# A nanobody against proteasome assembly chaperone 3

The surface that this nanobody covered on proteasome assembly chaperone 3, from Pentapetalae, consisted mostly of loops, bordered by strand residues and the end of a helix. It mixed hydrophobic side chains with small polar residues and exposed backbone.

Target sequence: MESSVQHFPVTHKECSVVIKGNKTDMVISGYDDHFLVIATQIGSMGTILHARFSMMYSAFVARKDESLSIHPTFNVSVIFGKRDEPMLVACARQLIEHISTSGSSKPLVLSLGLQDHSSETLRGVVSAVTANRVW

Starting nanobody sequence: EVQLVESGGRLVRTGGSLRLSCAASGRISRNLKIGWFRQAPGKEREVVAAIFLGNGETWHADFVKGRFTISRDNAKNTVYLQMNSLKPEDTAVYYCKAERIGRGQDLIKYWGQGTQVTVSS

Predicted structure:
Amino acid sequence: MESSVQHFPVTHKECSVVIKGNKTDMVISGYDDHFLVIATQIGSMGTILHARFSMMYSAFVARKDESLSIHPTFNVSVIFGKRDEPMLVACARQLIEHISTSGSSKPLVLSLGLQDHSSETLRGVVSAVTANRVW
Amino acid sequence: EVQLVESGGRLVRTGGSLRLSCAASGRISRNLKIGWFRQAPGKEREVVAAIFLGNGETWHADFVKGRFTISRDNAKNTVYLQMNSLKPEDTAVYYCKAERIGRGQDLIKYWGQGTQVTVSS
Repeated sequence: MESSVQHFPVTHKECSVVIKGNKTDMVISGYDDHFLVIATQIGSMGTILHARFSMMYSAFVARKDESLSIHPTFNVSVIFGKRDEPMLVACARQLIEHISTSGSSKPLVLSLGLQDHSSETLRGVVSAVTANRVW
Repeated sequence: EVQLVESGGRLVRTGGSLRLSCAASGRISRNLKIGWFRQAPGKEREVVAAIFLGNGETWHADFVKGRFTISRDNAKNTVYLQMNSLKPEDTAVYYCKAERIGRGQDLIKYWGQGTQVTVSS
């Protein structure tokens, strides 16, 4: 890999908030080559997701006549944990969009250990991370 | 909205260089994608290059790779297309286009008027 890789974060924040009645411990860290966000209500890592931005040409989009054939793409994959959790994917998608529109090309590693995957919980996580962002 | 004004198109010789400018004004936001399109007489419009204003990431079509470079100046709200090693087949009207998602998830599109680039033998 790259010789400039550091195993310590360049920036780091920790906080604890209550989301839908559950104490939520959060770590938000910026590294040279990625961001790490951990939000846990259960004391474990839960599901780990990777999200990244890219500019990709899509042949399918080319059939839309006047649209740009190139779209920013926010790719989300589950690295560890249950894979059919669309709300967790949506959370990662929103966070990588915030990162990208803030000016960064860095990918996101997101660890979500939540009591439930309701929209209220998701909004609470996104809000708390955004309030404590390091990007 | 957004208004786009292209400039810099002119006649150049094969092998020459030219820089096109796309000045953007109005409600500019970082979720805006700006691209260059071109249309030669009798041909379909094609995308040349694009840039995402949020983080500055770019894309270039294969047929211009290594010859054209898209860039931006955020202070001037201007996107550039540096065109090097020009060939007669690069002759076209070049258009600047911007896109973003508007209210109700509608894709909002803004076109410039175009600038003529002519590459002579």

Each design made one swap in the reference, the best design up to that point, and was compared with it. Every structure and every change in binding described here was estimated by computation, not measured. Residues are numbered sequentially along each chain, not by an antibody scheme.

## The CDR2 loop and neighbouring CDR1

The first swap, F52T in CDR2, reduced predicted binding. The binder's Phe52 had rested against target Phe53, Met55, Pro72, Ser100 and Thr101, whereas the threonine design had no reliable pose. A small polar side chain probably could not replace a ring that spanned so much of the site.

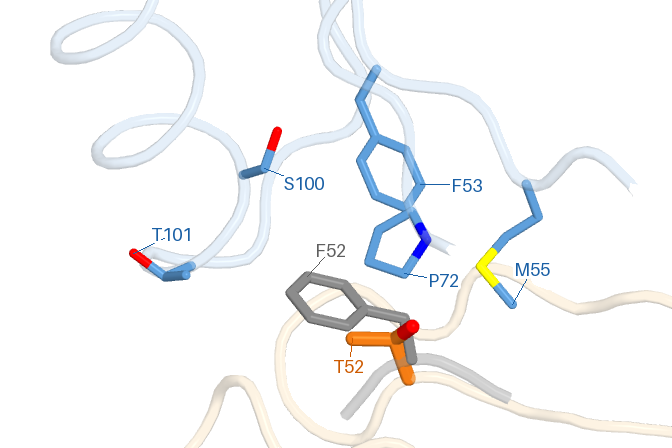
F52T overlaid on the reference pose, with the old side chain gray, the new one orange and target residues, including Phe53, Met55 and Pro72, blue. Each close-up shows one of several predicted models, with close polar atoms joined by dashes; the discussion ignores those that don't recur across predictions.

G54Q, also in CDR2, greatly reduced predicted binding. The backbone of binder Gly54 had formed a hydrogen bond with that of target Gly103, and the variant could not be placed with confidence. Glutamine may have crowded this close approach or disfavored a turn that glycine allowed.

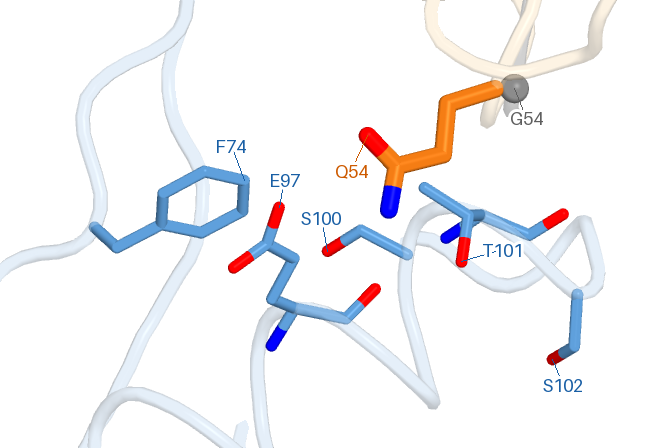
G54Q overlaid on the reference pose, near target Glu97, Ser100 and Thr101.

With N55S at the next position, predicted binding was reduced. The binder's Asn55 had touched target Phe53, Gly103 and Ser104. Serine yielded no dependable complex, perhaps because it was too short to fill that space.

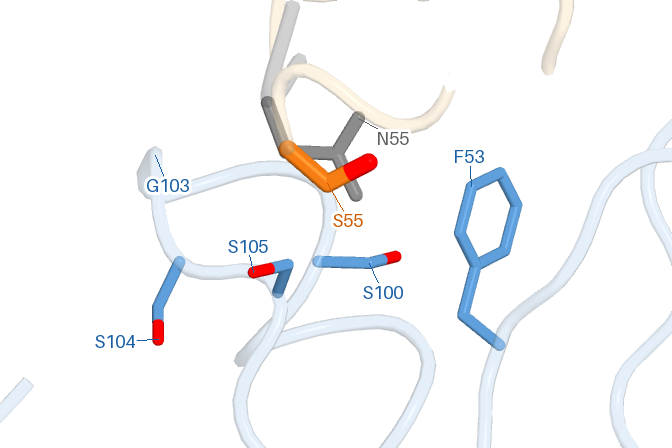
N55S beside target Phe53, Gly103 and Ser104.

In CDR1, K33E reduced predicted binding. The binder's Lys33 had lain against target Leu68 and donated a hydrogen bond to target His71. Glutamate's contacts were uncertain, but a negative charge may have been poorly accommodated beside this partly hydrophobic loop.

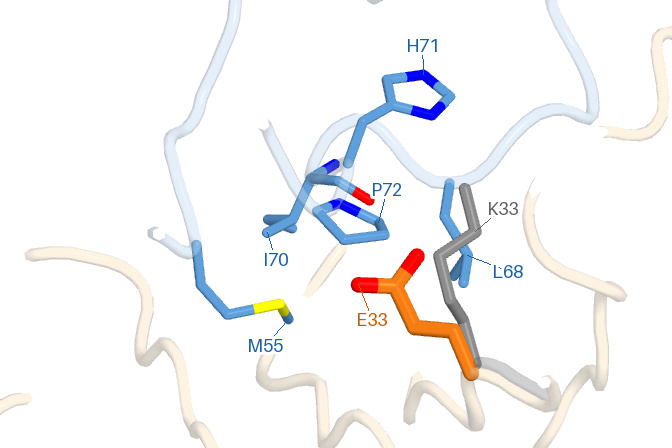
K33E overlaid on the reference pose, near target Leu68, Ile70 and His71.

Back in CDR2, N55W sharply reduced predicted binding. No credible pose showed tryptophan taking over asparagine's contacts with target Phe53, Gly103 and Ser104. Its double ring was probably too bulky for the position.

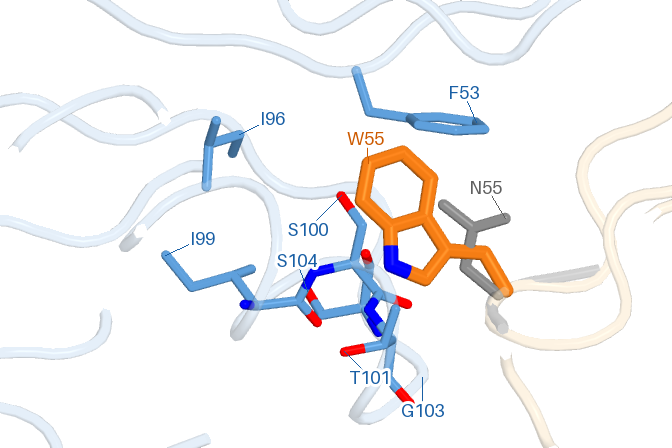
N55W overlaid on the reference pose, near target Phe53, Ile99 and Ser100.

Predicted binding was reduced by N55M, though less severely. Methionine offered a flexible, nonpolar chain where asparagine had met target Phe53 and the nearby loop, but its placement remained doubtful. Hydrophobicity alone seemed insufficient, and the starting design remained the reference.

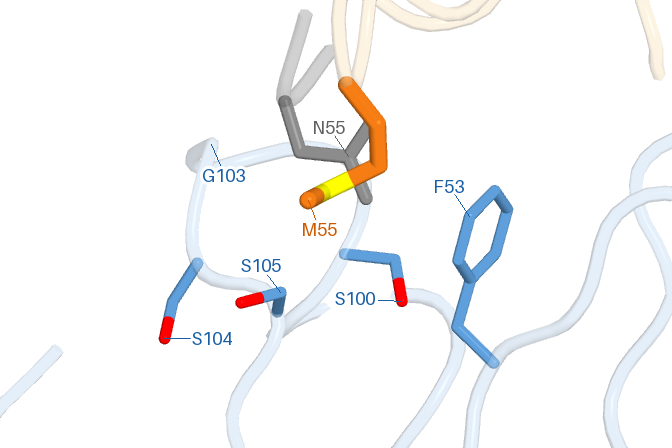
N55M beside target Phe53, Gly103 and Ser104.

The swap N55H improved predicted binding. The binder's His55 kept asparagine's contacts with target Phe53, Gly103 and Ser104 and also reached Ser100 and Ser105. A compact, polar ring plausibly suited a spot bounded by an aromatic side chain and a serine-rich loop.

Elsewhere, binder Gly54 lost its backbone hydrogen bond, while binder Glu57 gave up its hydrogen bond and packing with target Ser105 and met target Met55 instead. N55H was carried forward in the new reference.

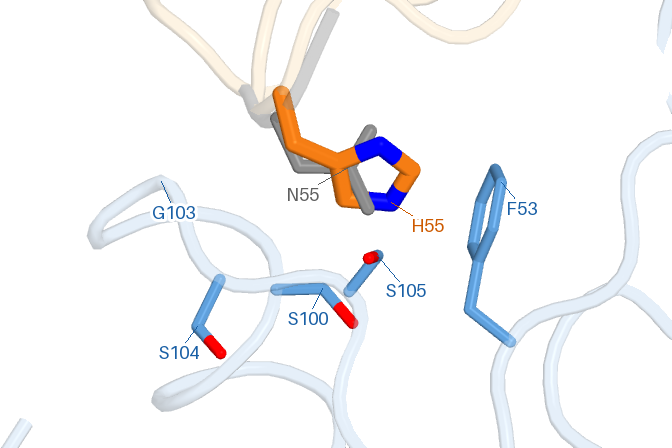
N55H among target Phe53, Ser100, Gly103, Ser104 and Ser105.

## The CDR3 loop

Q105G greatly reduced predicted binding. The binder's Gln105 had no consistent target contact in this reference, and the glycine design had no reliable pose, so contacts did not explain the loss. Glycine may have made CDR3 too flexible.

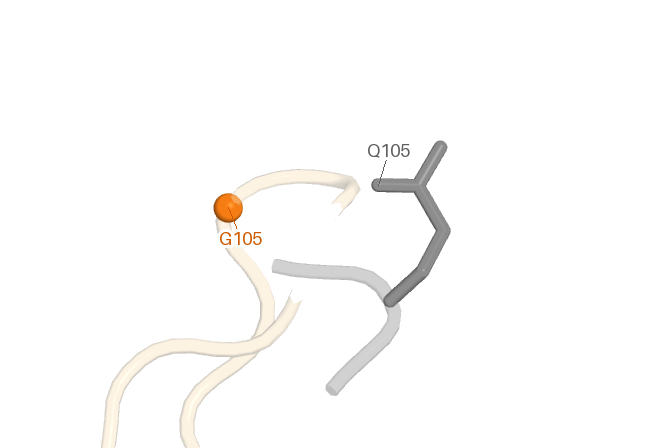
Q105G overlaid on the reference pose, with no target residue close enough to draw.

After I101L, predicted binding was strongly reduced. The binder's Ile101 had sat against Thr73 and Phe74 on a target strand, while leucine's position could not be established. The two residues are the same size, which suggested that isoleucine's branch near the backbone mattered for fit or loop shape.

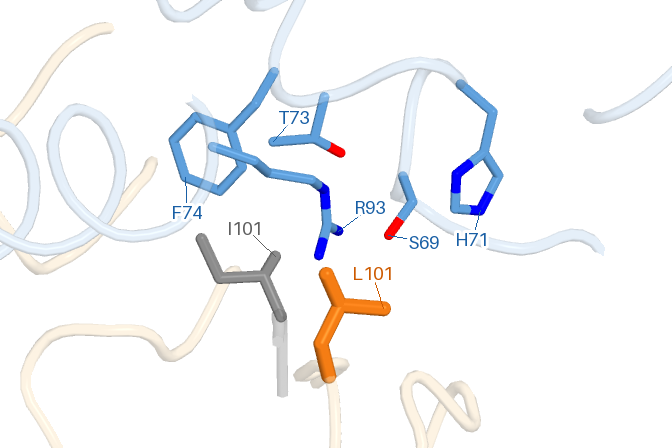
I101L overlaid on the reference pose, near target His71, Thr73 and Phe74.

## In and around CDR2

A50F, at the base of CDR2, reduced predicted binding by a wide margin. The binder's Ala50 had only grazed target Met55, and phenylalanine produced no trustworthy complex. The light contact apparently did not mean there was room for a ring.

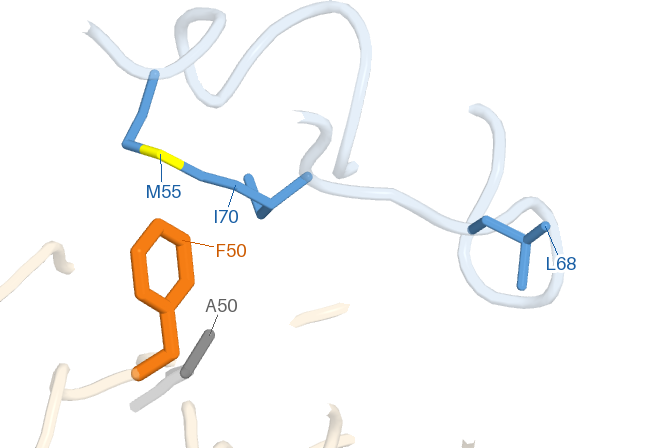
A50F beside target Met55, Leu68 and Ile70.

The E57L design showed greatly reduced predicted binding. The binder's Glu57 had leaned on target Phe53 and Met55, partners that might seem to suit leucine, yet no convincing pose emerged. Those contacts left the result unexplained, although a polar tip may have been useful facing solvent.

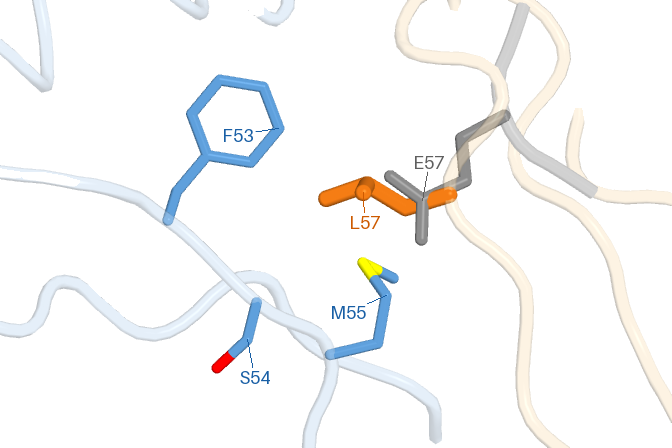
E57L beside target Phe53, Ser54 and Met55.

Exchanging one ring for another, H55Y sharply reduced predicted binding. Histidine had fitted among target Phe53, Ser100 and the Gly103 to Ser105 loop, whereas the tyrosine design was not reliably positioned. Together with the tryptophan result, this suggested a limit on ring size.

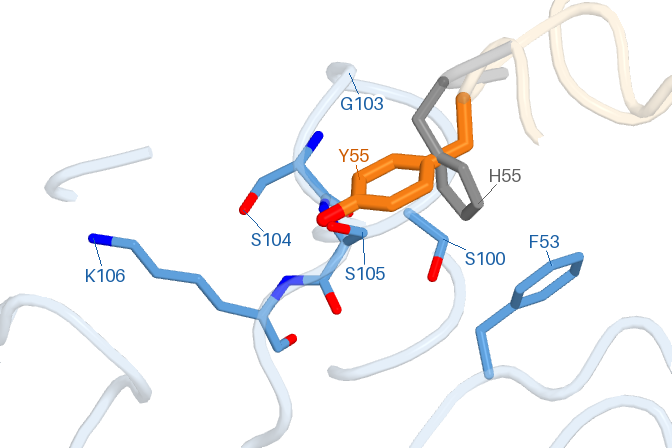
H55Y overlaid on the reference pose, near target Phe53, Ser104 and Ser105.

## CDR1 and CDR3

In CDR1, I34M greatly reduced predicted binding. The binder's Ile34 had made no persistent contact with the target, and the variant's pose was uncertain, so the interface offered no explanation. This position usually points into a nanobody's core, where methionine might have disturbed the support for the loops.

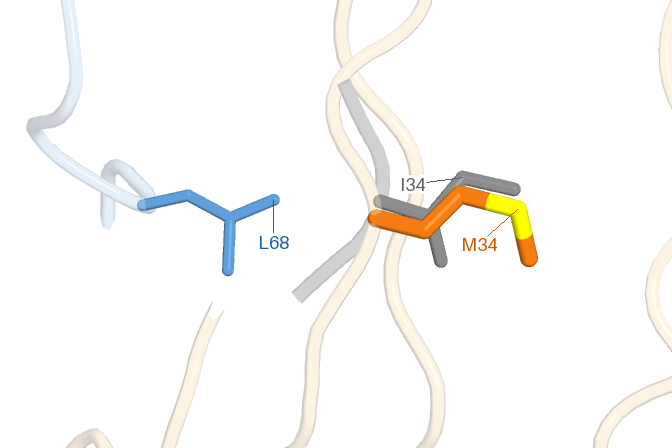
I34M shown with target Leu68.

Its neighbour's swap, K33T, greatly improved predicted binding. In the reference carrying N55H, binder Lys33 had touched target Met55 and formed a hydrogen bond with target Thr73. Thr33 instead nestled against target Ile70 and Pro72, and the nanobody shifted on the surface. The binder's Phe37 gained contacts with target Ser69 and Ile70, and its Ala50 also met Ile70. In exchange, binder Val47 and Trp59 left target Tyr57, and binder Phe52 left target Met55.

Short and uncharged, threonine probably let this target loop settle against the nanobody in a way that neither lysine nor glutamate allowed. The design with both K33T and N55H became the reference.

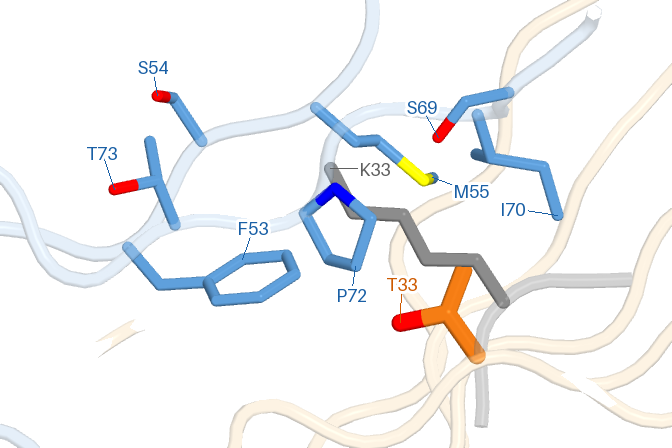
K33T among target Met55, Ile70, Pro72 and Thr73.

R30T, also in CDR1, strongly reduced predicted binding. Like arginine, binder Thr30 touched target Thr101 and formed a hydrogen bond with its backbone. The losses lay elsewhere: binder Thr33 and Glu99 parted from target Pro72, and binder Phe37 from target Ser69. Keeping the same bond with a shorter side chain may have pulled the interface out of alignment.

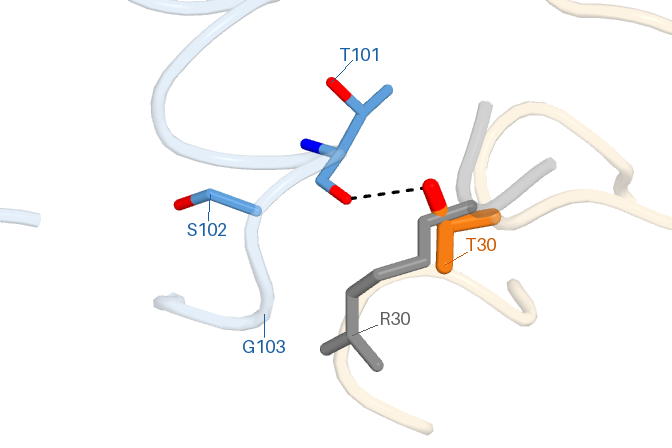
R30T beside target Thr101, Ser102 and Gly103.

With L107I in CDR3, predicted binding was greatly reduced. The binder's Leu107 had covered target His71 and Pro72, but isoleucine reached only His71. Binder Thr33 and Phe37 also lost target Ile70, and binder Glu57 lost target Met55. New contacts from binder Val47 to target Tyr57 and Ile70, and from binder Trp59 to Tyr57, did not compensate. Moving the branch point probably loosened the fit around the target loop.

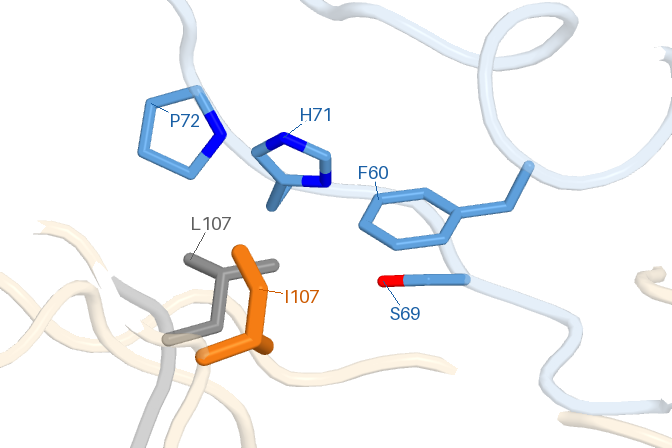
L107I beside target Ser69, His71 and Pro72.

## The whole interface

The best design carried K33T and N55H, and its predicted binding was greatly improved over the start, with a confidently modelled interface.

Final nanobody sequence: EVQLVESGGRLVRTGGSLRLSCAASGRISRNLTIGWFRQAPGKEREVVAAIFLGHGETWHADFVKGRFTISRDNAKNTVYLQMNSLKPEDTAVYYCKAERIGRGQDLIKYWGQGTQVTVSS

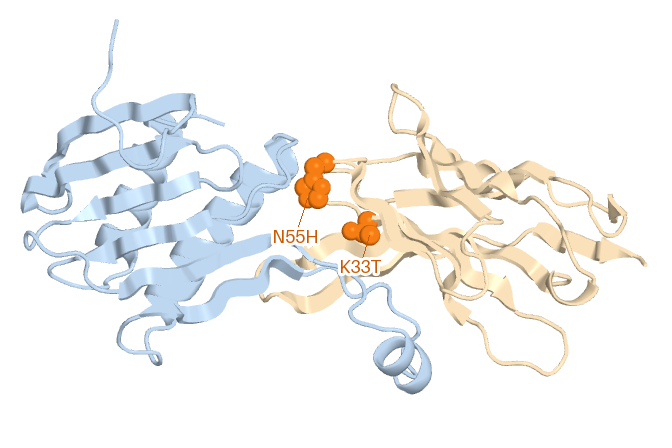
The final complex, with the target pale blue, the binder pale orange and the side chains changed by K33T and N55H as orange spheres.

The predictions favored a close fit along the target's Leu68 to Phe74 segment. On the binder, this called for short, uncharged Thr33, small Ala50 and the particular hydrophobic shapes of Ile101 and Leu107. The binder's Phe37 added packing, while its Lys97 and Glu99 formed hydrogen bonds with the segment's backbone, although these positions were never varied.

Around target Phe53 and the helix end near Ser100, the predictions favored a binder with aromatic Phe52, glycine at position 54, a compact polar ring at 55 and the long reach of Arg30. They also favored keeping binder Glu57 beside target Met55, along with binder Ile34 and Gln105, the latter touching target Arg93 in the final complex.

By these estimates, the choices to avoid in a binder were large rings at positions 50 and 55, charged side chains at 33, shorter ones at 30 and 52, and exchanges of leucine and isoleucine in CDR3.